# Antibody Fv variants against a Spirochaetales HPt domain-containing protein

The starting design is an antibody Fv modelled against the HPt domain-containing protein of a Spirochaetales bacterium. All structures and binding outcomes here are computed, and none has been tested experimentally.

Target sequence: MHAVEEHHRFDKLIRKYYCDQQMIRELLKILVRDLPNSLHELEAGLMETNVAKVRKAAHSLANISGTVLESEILDLARKVEYACASQNLKEAELYLPPLRERVSELCVDAGKFLQVS

Starting design: VH: QVQLVQSGAEVKKPGSSVKVSCKASGYTFTETGINWVRQAPGQGLEWMGEIILKVDKIYYNEKFKAKATITADKSTSTAYMELSSLRSEDTAVYYCARDDRSRGPVMDYWGQGTTVTVSS VL: DIQMTQSPSSLSASVGDRVTITCRASQDVGHDLNWYQQKPGKAPKLLIYYGSKLHSGVPSRFSGSGSGTDFTFTISSLQPEDIATYFCQQDDYLPYTFGGGTKVEIK

In silico complex, binder last:
């Protein structure tokens, strides 16, 4: 594995904050802990037909992903929030597969970054 | 209903200090950052620094690093900026502005501004 | 530091005119460019972010375009309430930096 190549995903985030590696590591530790938990809560809310729970989970996903400049996950999470505002859980459910895939990929990349740097 | 309410205007003597407050409401304070921006009379805008509350990190513009001290109180949802060793050229309006930590704007909502006047 | 050069520094136009303001960054900032309106005695108000996205509640006569180093802000039909100073600002890299401002007046 080439650790330098895995770091390309977070290069913009690092450069934005004066190359503060310690702060970036702290953000990525929060991400790896909290993104999967929020996704699990979103899935549980969909199974329970609980609009408020789904919306709360989507808000958390949006906040975490936006904090680390992950625009695709942010956009998907906001689409879930908007669908919940109109009580449309069927639309919200359409965004779950791409959210699951992108969250999984991001958490793998963040884990690799945390091991090497 | 995002609101940032700043403390009132201050008239100060050279050599003294001032602490400006910025109280946030209508959102979750700890999910965001707070920027401080200066505008001298008839002049443009200068970014002074930011506190990122999720990780308790503070970043300063190097120009203001010796002048300003940024802090926050999470229990009162209030950010502060203290200016030390005031001089006449520190006369300005000082703004706080919210960074909602999304991949959007870093200053989406602003406080009303606090005028600090330094005169003998 | 990324220097933001804004032009013109001032302009006068008639109600209904199309107004164009440009902003140049000293290095590539991608799409990380915002536009603010500031009326006398008031705080800046965000209008456009990410180069072209309209902030909530902002009239559609305001628009932004460009990426990299060259950005344009446009008012498609100037209204009396648009008398203000307009600032660009990059948020790609710390320290965040503003353009010098463009004062817009109505004649």
């Amino acid at each position: 594995m080439h650790a330098v190549e895995e770091h390309h995903r977070f290069d913009k985030l690092i450069r934005k904050y004066y190359c503060d590696q310690q702060m970036i590591r702290e953000l990525l530790k929060i991400l790896v802990r909290d993104l999967p938990n929020s996704l699990h809560e979103l899935e549980a809310g969909l199974m329970e037909t609980n609009v408020a729970k789904v919306r709360k989970a989507a808000h958390s996903l949006a906040n975490i992903s936006g904090t680390v400049l992950e625009s695709e996950i942010l956009d998907l999470a906001r689409k879930v929030e908007y669908a919940c505002a109109s009580q449309n859980l069927k639309e919200a459910e359409l965004y779950l597969p791409p959210l699951r895939e992108r969250v999984s990929e991001l958490c793998v990349d963040a884990g690799k970054f945390l091991q090497v740097s | 209903q995002v609101q940032l309410v700043q403390s009132g205007a201050e008239v100060k003597k050279p050599g003294s200090s001032v602490k400006v407050s910025c109280k946030a409401s209508g959102y979750t304070f700890t999910e965001t950052g707070i920027n401080w921006v200066r505008q001298a009379p008839g002049q443009g805008l200068e970014w002074m620094g930011e506190i990122i509350l999720k990780v308790d990190k503070i970043y300063y513009n190097e120009k203001f690093k010796a002048k300003a001290t940024i802090t926050a109180d999470k229990s009162t949802s209030t950010a502060y900026m203290e200016l030390s060793s005031l001089r006449s050229e520190d006369t300005a309006v000082y703004y706080c502005a919210r960074d909602d930590r999304s991949r959007g704007p870093v200053m989406d909502y602003w406080g009303q501004g606090t005028t600090v006047t330094v005169s003998s | 530091d990324i220097q933001m050069t804004q032009s013109p520094s001032s302009l006068s136009a008639s109600v209904g005119d199309r107004v164009t303001i440009t902003c140049r960054a000293s290095q590539d900032v991608g799409h990380d460019l915002n536009w603010y309106q500031q009326k006398p005695g008031k705080a800046p108000k965000l209008l456009i972010y990410y180069g072209s996205k309209l902030h909530s509640g902002v009239p559609s006569r305001f628009s932004g375009s460009g990426s990299g180093t060259d950005f344009t802000f446009t008012i498609s039909s100037l209204q009396p309430e648009d008398i203000a100073t307009y600032f660009c600002q990059q948020d790609d890299y710390l320290p965040y930096t503003f353009g010098g401002g463009t004062k817009v007046e109505i004649k």

Numbering is sequential along each chain. Binder residues are marked HC (heavy chain) or LC (light chain), and unmarked residues belong to the target.

The Fv sits across a target loop and its neighbouring helices. LC CDR3 runs along K12, R15, K16 and the loop aromatics Y17 and Y18. HC CDR2 covers the loop's other side, including D20, and reaches M23, L27, I30 and N63. HC CDR1 meets H59 and N63, while HC CDR3 rests on T67.

## 1. LC D32→T + LC D91→N

LC D32 forms a salt bridge with K12, and LC D91 makes a backbone hydrogen bond to K16. Replacing both is predicted to strengthen binding, and this design becomes the current lead.

LC T32 gives up the salt bridge, LC N91 keeps the hydrogen bond, and HC S102 and HC R103 gain contacts with R78. A small shift in seating may be responsible, but neither mutation can be credited alone.

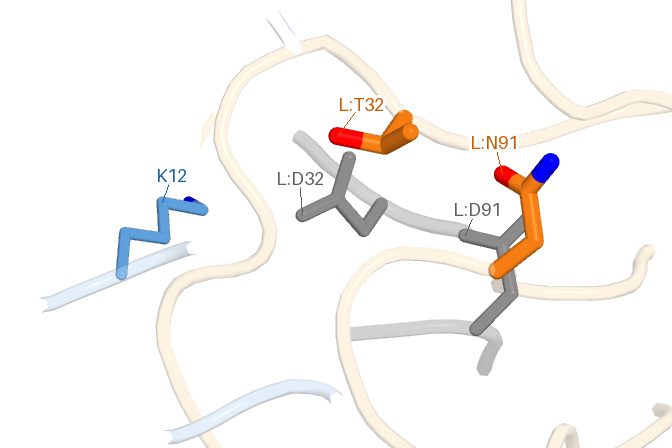
LC D32→T and LC D91→N near target K12, with old side chains in gray, new ones in orange and target residues in blue. Here and below, any dashes link polar atoms that lie close in one sampled model; the description keeps to bonds found in a majority of the models.

## 2. HC K57→D + LC Y50→K

HC K57 lies against M23, while LC Y50 has no stable target contact. The modelled interface deteriorates sharply, and both mutations are dropped.

No reliable binding mode emerges. An aspartate near the acidic D20 and E26 could be repelled, although the LC mutation may also contribute.

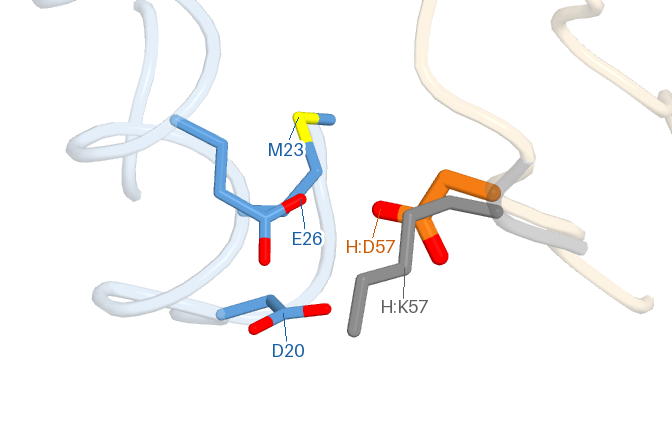
HC K57→D overlaid on the earlier pose, with target D20, M23 and E26.

## 3. HC R101→Y

HC R101 hydrogen-bonds to Y17 and rests on T67. With tyrosine, the modelled interface improves, making this the current lead.

The ring keeps the T67 contact without the Y17 bond. Elsewhere, HC K57 gains a salt bridge with D20, while HC E31 loosens from H59 and N63 and HC R103 stops packing against R78. A neutral ring may suit this uncharged patch better than arginine does.

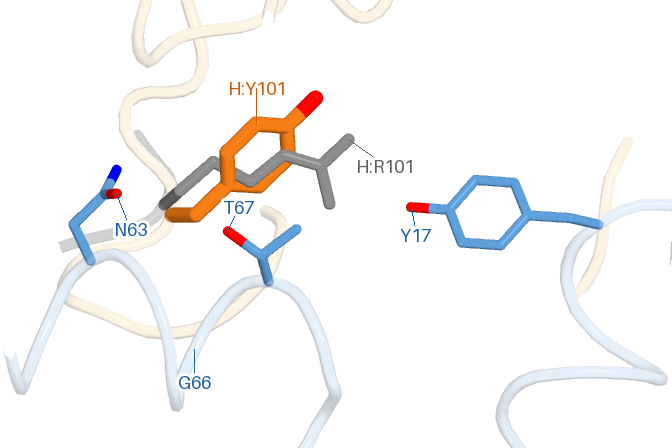
HC R101→Y with target Y17, N63, G66 and T67.

## 4. HC S102→P + HC G104→H + LC P95→N

HC S102 contacts A62 and makes a backbone hydrogen bond to R78. HC G104 grazes G66 and L74, and LC P95 sits against Y18. The combination is predicted to weaken binding greatly and is discarded.

The Fv docks differently, with HC P102 against V32, C107 and V108, and the other two new residues making no lasting contact. Exchanging prolines and glycine alters backbone flexibility, which may reshape both CDR3 loops.

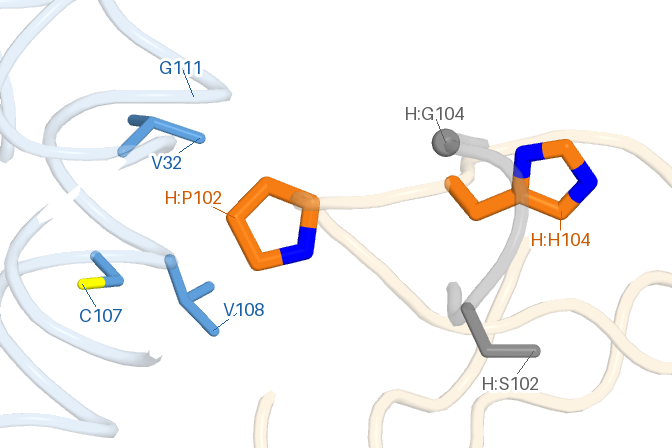
HC S102→P and HC G104→H with target V32, C107, V108 and G111, the earlier binder overlaid on the variant's pose.

## 5. HC K54→N

HC K54 hydrogen-bonds to N63. Asparagine here causes a large deterioration in the modelled interface, so the lysine stays.

The variant cannot be placed with confidence. Asparagine can also form hydrogen bonds, but it may lack the necessary reach or charge.

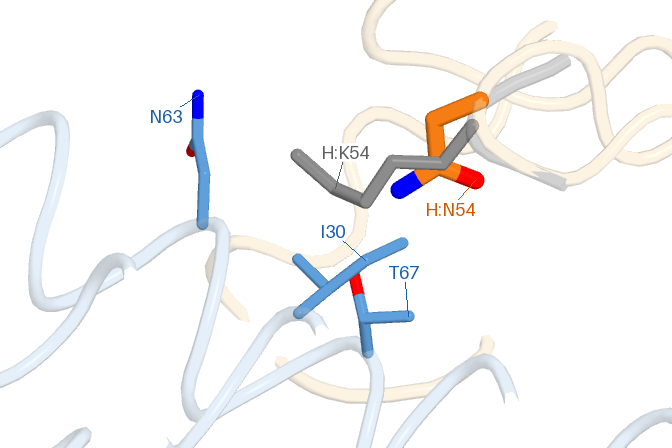
HC K54→N with target I30, N63 and T67.

## 6. LC D92→E

LC D92 forms a salt bridge with K12. Lengthening it leaves predicted binding essentially unchanged, and the current lead stands.

LC E92 pairs with both K12 and R15, but backbone hydrogen bonds from HC Y60 to Y18 and HC S102 to R78 disappear. Gains and losses may cancel, and either acid appears to suit this basic patch.

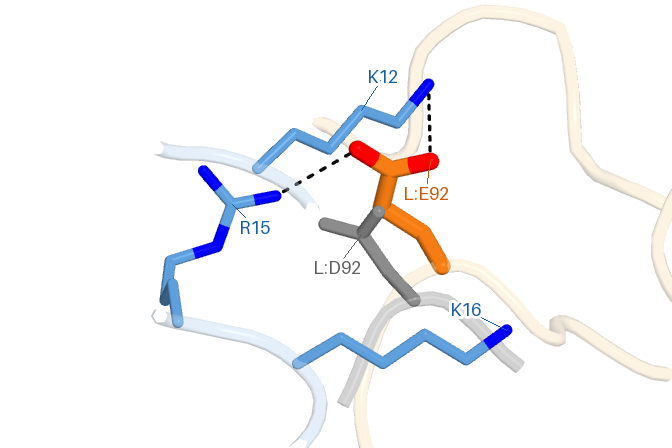
LC D92→E with target K12, R15 and K16.

## 7. HC Y59→K

HC Y59 nestles among Y17, Y18, D20 and M23 and hydrogen-bonds to D20. Lysine is predicted to weaken binding and is not retained.

HC K59 still touches Y17 and M23 and forms a salt bridge with D20, but HC K57 loses its own bridge to that residue. Contact with Y18 and the HC Y60 backbone bond also go. The lysine seems merely to take over an existing charge pair while sacrificing the ring's broad packing.

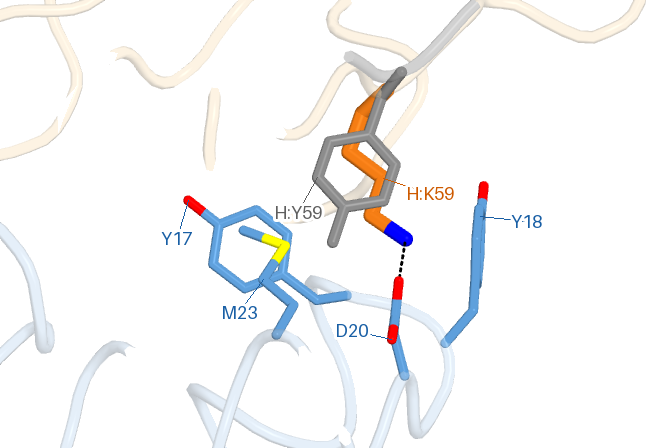
HC Y59→K with target Y17, Y18, D20 and M23.

## 8. HC K54→S

Serine replaces the lysine that hydrogen-bonds to N63. Predicted binding weakens greatly, and the current lead is kept.

As with asparagine, no dependable pose is found. Both results suggest that a short, neutral polar group cannot stand in for the long, charged lysine.

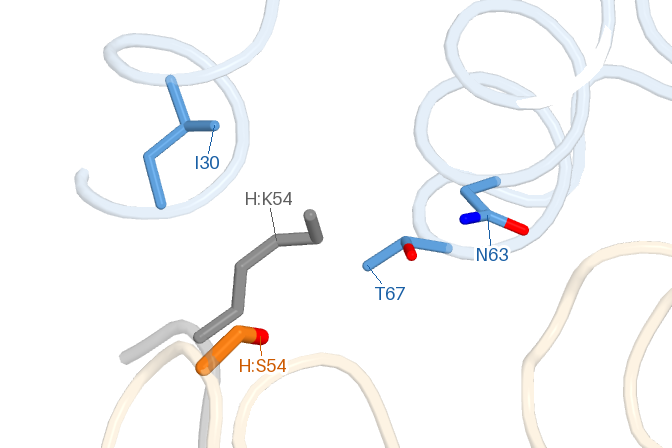
HC K54→S with target I30, N63 and T67.

## 9. HC I52→T + HC G104→F + LC L94→R

HC I52 touches Y17, and HC G104 skims G66 and L74. LC L94 lies against Y17 and Y18, its backbone hydrogen-bonded to that of K16. The modelled interface deteriorates severely, and the set is rejected.

No convincing complex results. Lost nonpolar packing, crowding at the former glycine and a positive charge near K16 are all plausible causes that this design cannot separate.

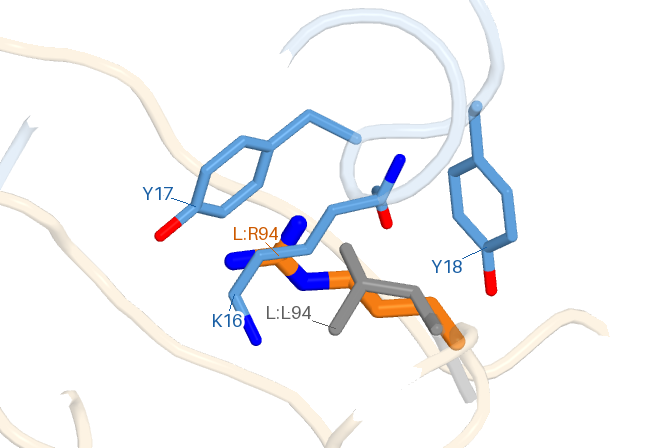
LC L94→R overlaid on the earlier pose, with target K16, Y17 and Y18.

## 10. HC P105→E + LC K53→W + LC Y93→E

HC P105 contacts K16 and L69, and LC K53 forms a salt bridge with D75. LC Y93 rests on R15 and K16, hydrogen-bonding to R15. Together the mutations are predicted to weaken binding markedly, and the current lead stays.

HC E105 gains a salt bridge with K16 and a hydrogen bond to Y17. However, LC W53 trades the D75 charge pair for packing on D75 and R78, LC E93 disengages, and the HC Y60 and HC S102 backbone bonds are lost. The new contacts apparently fail to compensate.

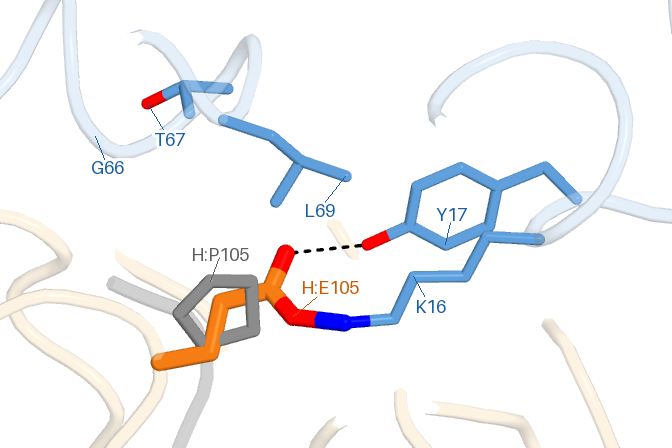
HC P105→E with target K16, Y17, G66, T67 and L69.

## 11. HC Y59→M + LC L94→I

HC Y59 and LC L94 both press against Y17 and Y18, and the tyrosine also engages D20 and M23. A large deterioration of the modelled interface follows, so neither mutation is kept.

HC M59 retains only Y17 and M23. LC I94 keeps its K16 backbone bond and adds one to Y18, but leaves Y17. Thinner packing around the loop and the missing D20 hydrogen bond are likely contributors.

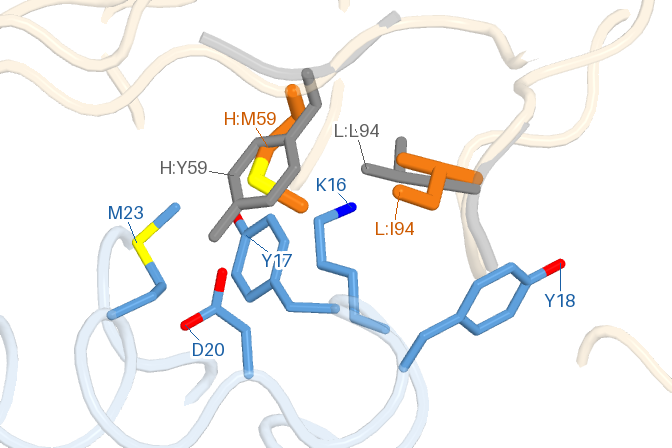
HC Y59→M and LC L94→I with target K16, Y17, Y18, D20 and M23.

## 12. HC K54→I + HC Y59→W + LC Y96→W

HC K54 hydrogen-bonds to N63, HC Y59 spans the loop and M23, and LC Y96 packs against and hydrogen-bonds to K16. This design is predicted to bind far more weakly and is set aside.

Its placement is uncertain. Given the other substitutions at HC K54, losing the lysine could be sufficient, so little can be concluded about either tryptophan.

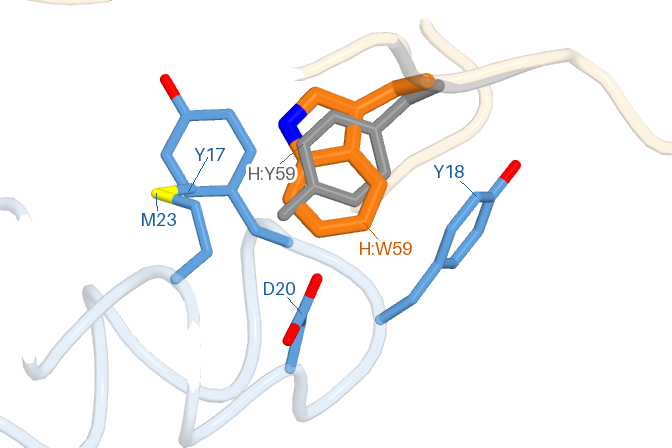
HC Y59→W overlaid on the earlier pose, with target Y17, Y18, D20 and M23.

## 13. LC T32→N

LC T32 only brushes K12. The modelled interface is about the same with asparagine, and threonine is retained.

LC N32 is equally peripheral, which probably explains why either small polar residue serves.

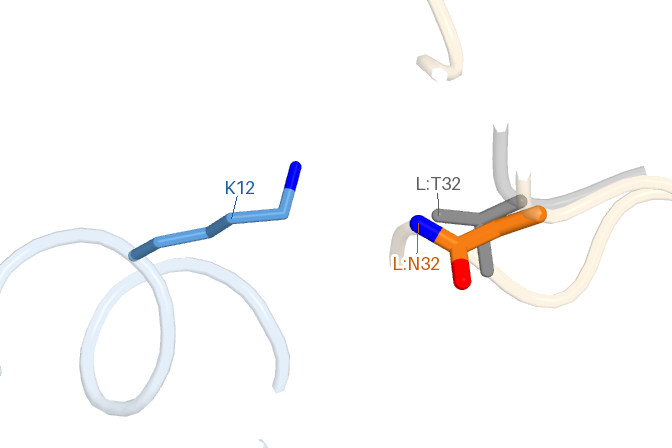
LC T32→N with target K12.

## 14. HC P105→A + LC N91→D + LC Y93→E

HC P105 touches K16 and L69, and LC N91 makes a backbone hydrogen bond to K16. LC Y93 lies along R15 and K16, with a hydrogen bond to R15. The combination is predicted to strengthen binding and becomes the current lead.

LC E93 forms a salt bridge with R15 and still contacts K16. LC D91, the starting residue, keeps the backbone bond, while HC A105 loses contact. HC E31 regains H59 and N63, although HC D100 and HC S102 lose backbone bonds. Extra negative charge plausibly suits the basic patch, but no mutation is isolated, and LC E93 made no stable contact in design 10.

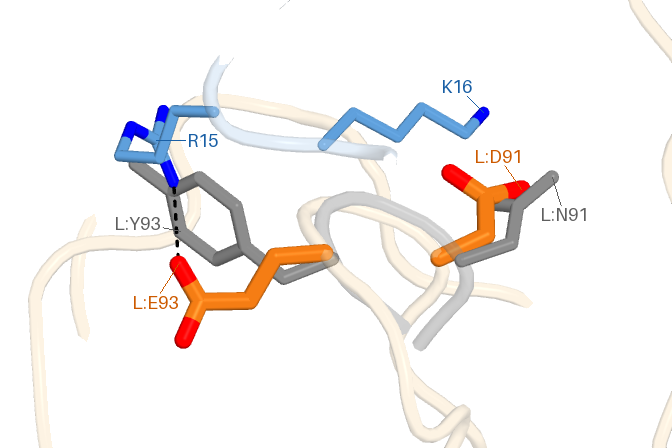
LC Y93→E and LC N91→D with target R15 and K16.

## Final design

Design 14 is the best overall, carrying HC R101→Y + HC P105→A + LC D32→T + LC Y93→E. Its interface is confidently modelled, and it is predicted to bind far more strongly than the starting design.

Final sequence: VH: QVQLVQSGAEVKKPGSSVKVSCKASGYTFTETGINWVRQAPGQGLEWMGEIILKVDKIYYNEKFKAKATITADKSTSTAYMELSSLRSEDTAVYYCARDDYSRGAVMDYWGQGTTVTVSS VL: DIQMTQSPSSLSASVGDRVTITCRASQDVGHTLNWYQQKPGKAPKLLIYYGSKLHSGVPSRFSGSGSGTDFTFTISSLQPEDIATYFCQQDDELPYTFGGGTKVEIK

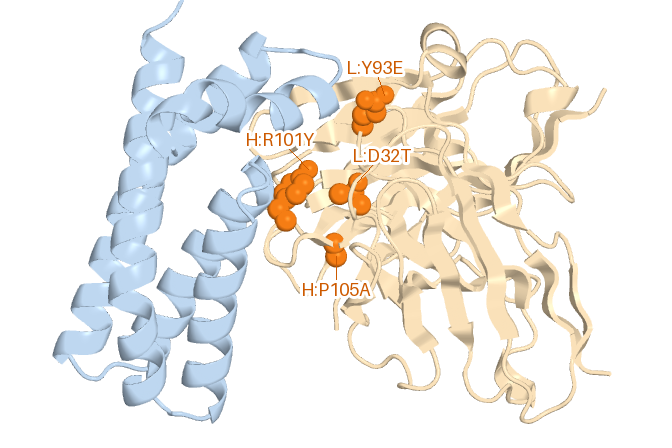
The final complex, with the target in pale blue, the binder in pale orange and side chains that differ from the start as orange spheres.

## What the predictions favor

The predictions favor close packing around the target's Y17–Y18 loop. HC Y59 supplies a ring and a hydrogen bond to D20, supported by nonpolar HC I52, LC L94 and LC P95, although these three were changed only in combinations. On the helices, the models prefer long, charged HC K54 at I30 and N63, and tyrosine over arginine at HC 101, against T67.

Complementary charges surround this core. Acids at LC 92 and LC 93 face K12 and R15, HC K57 pairs with D20, and LC K53 pairs with D75. LC 32 accepts either threonine or asparagine.

The clearest changes to avoid are shortening HC K54 and removing the HC Y59 ring. Combinations that put an acid at HC 57 or bulk at HC 104 also fare poorly, though the blame there is uncertain. A new salt bridge alone does not ensure stronger predicted binding, particularly when it displaces existing contacts.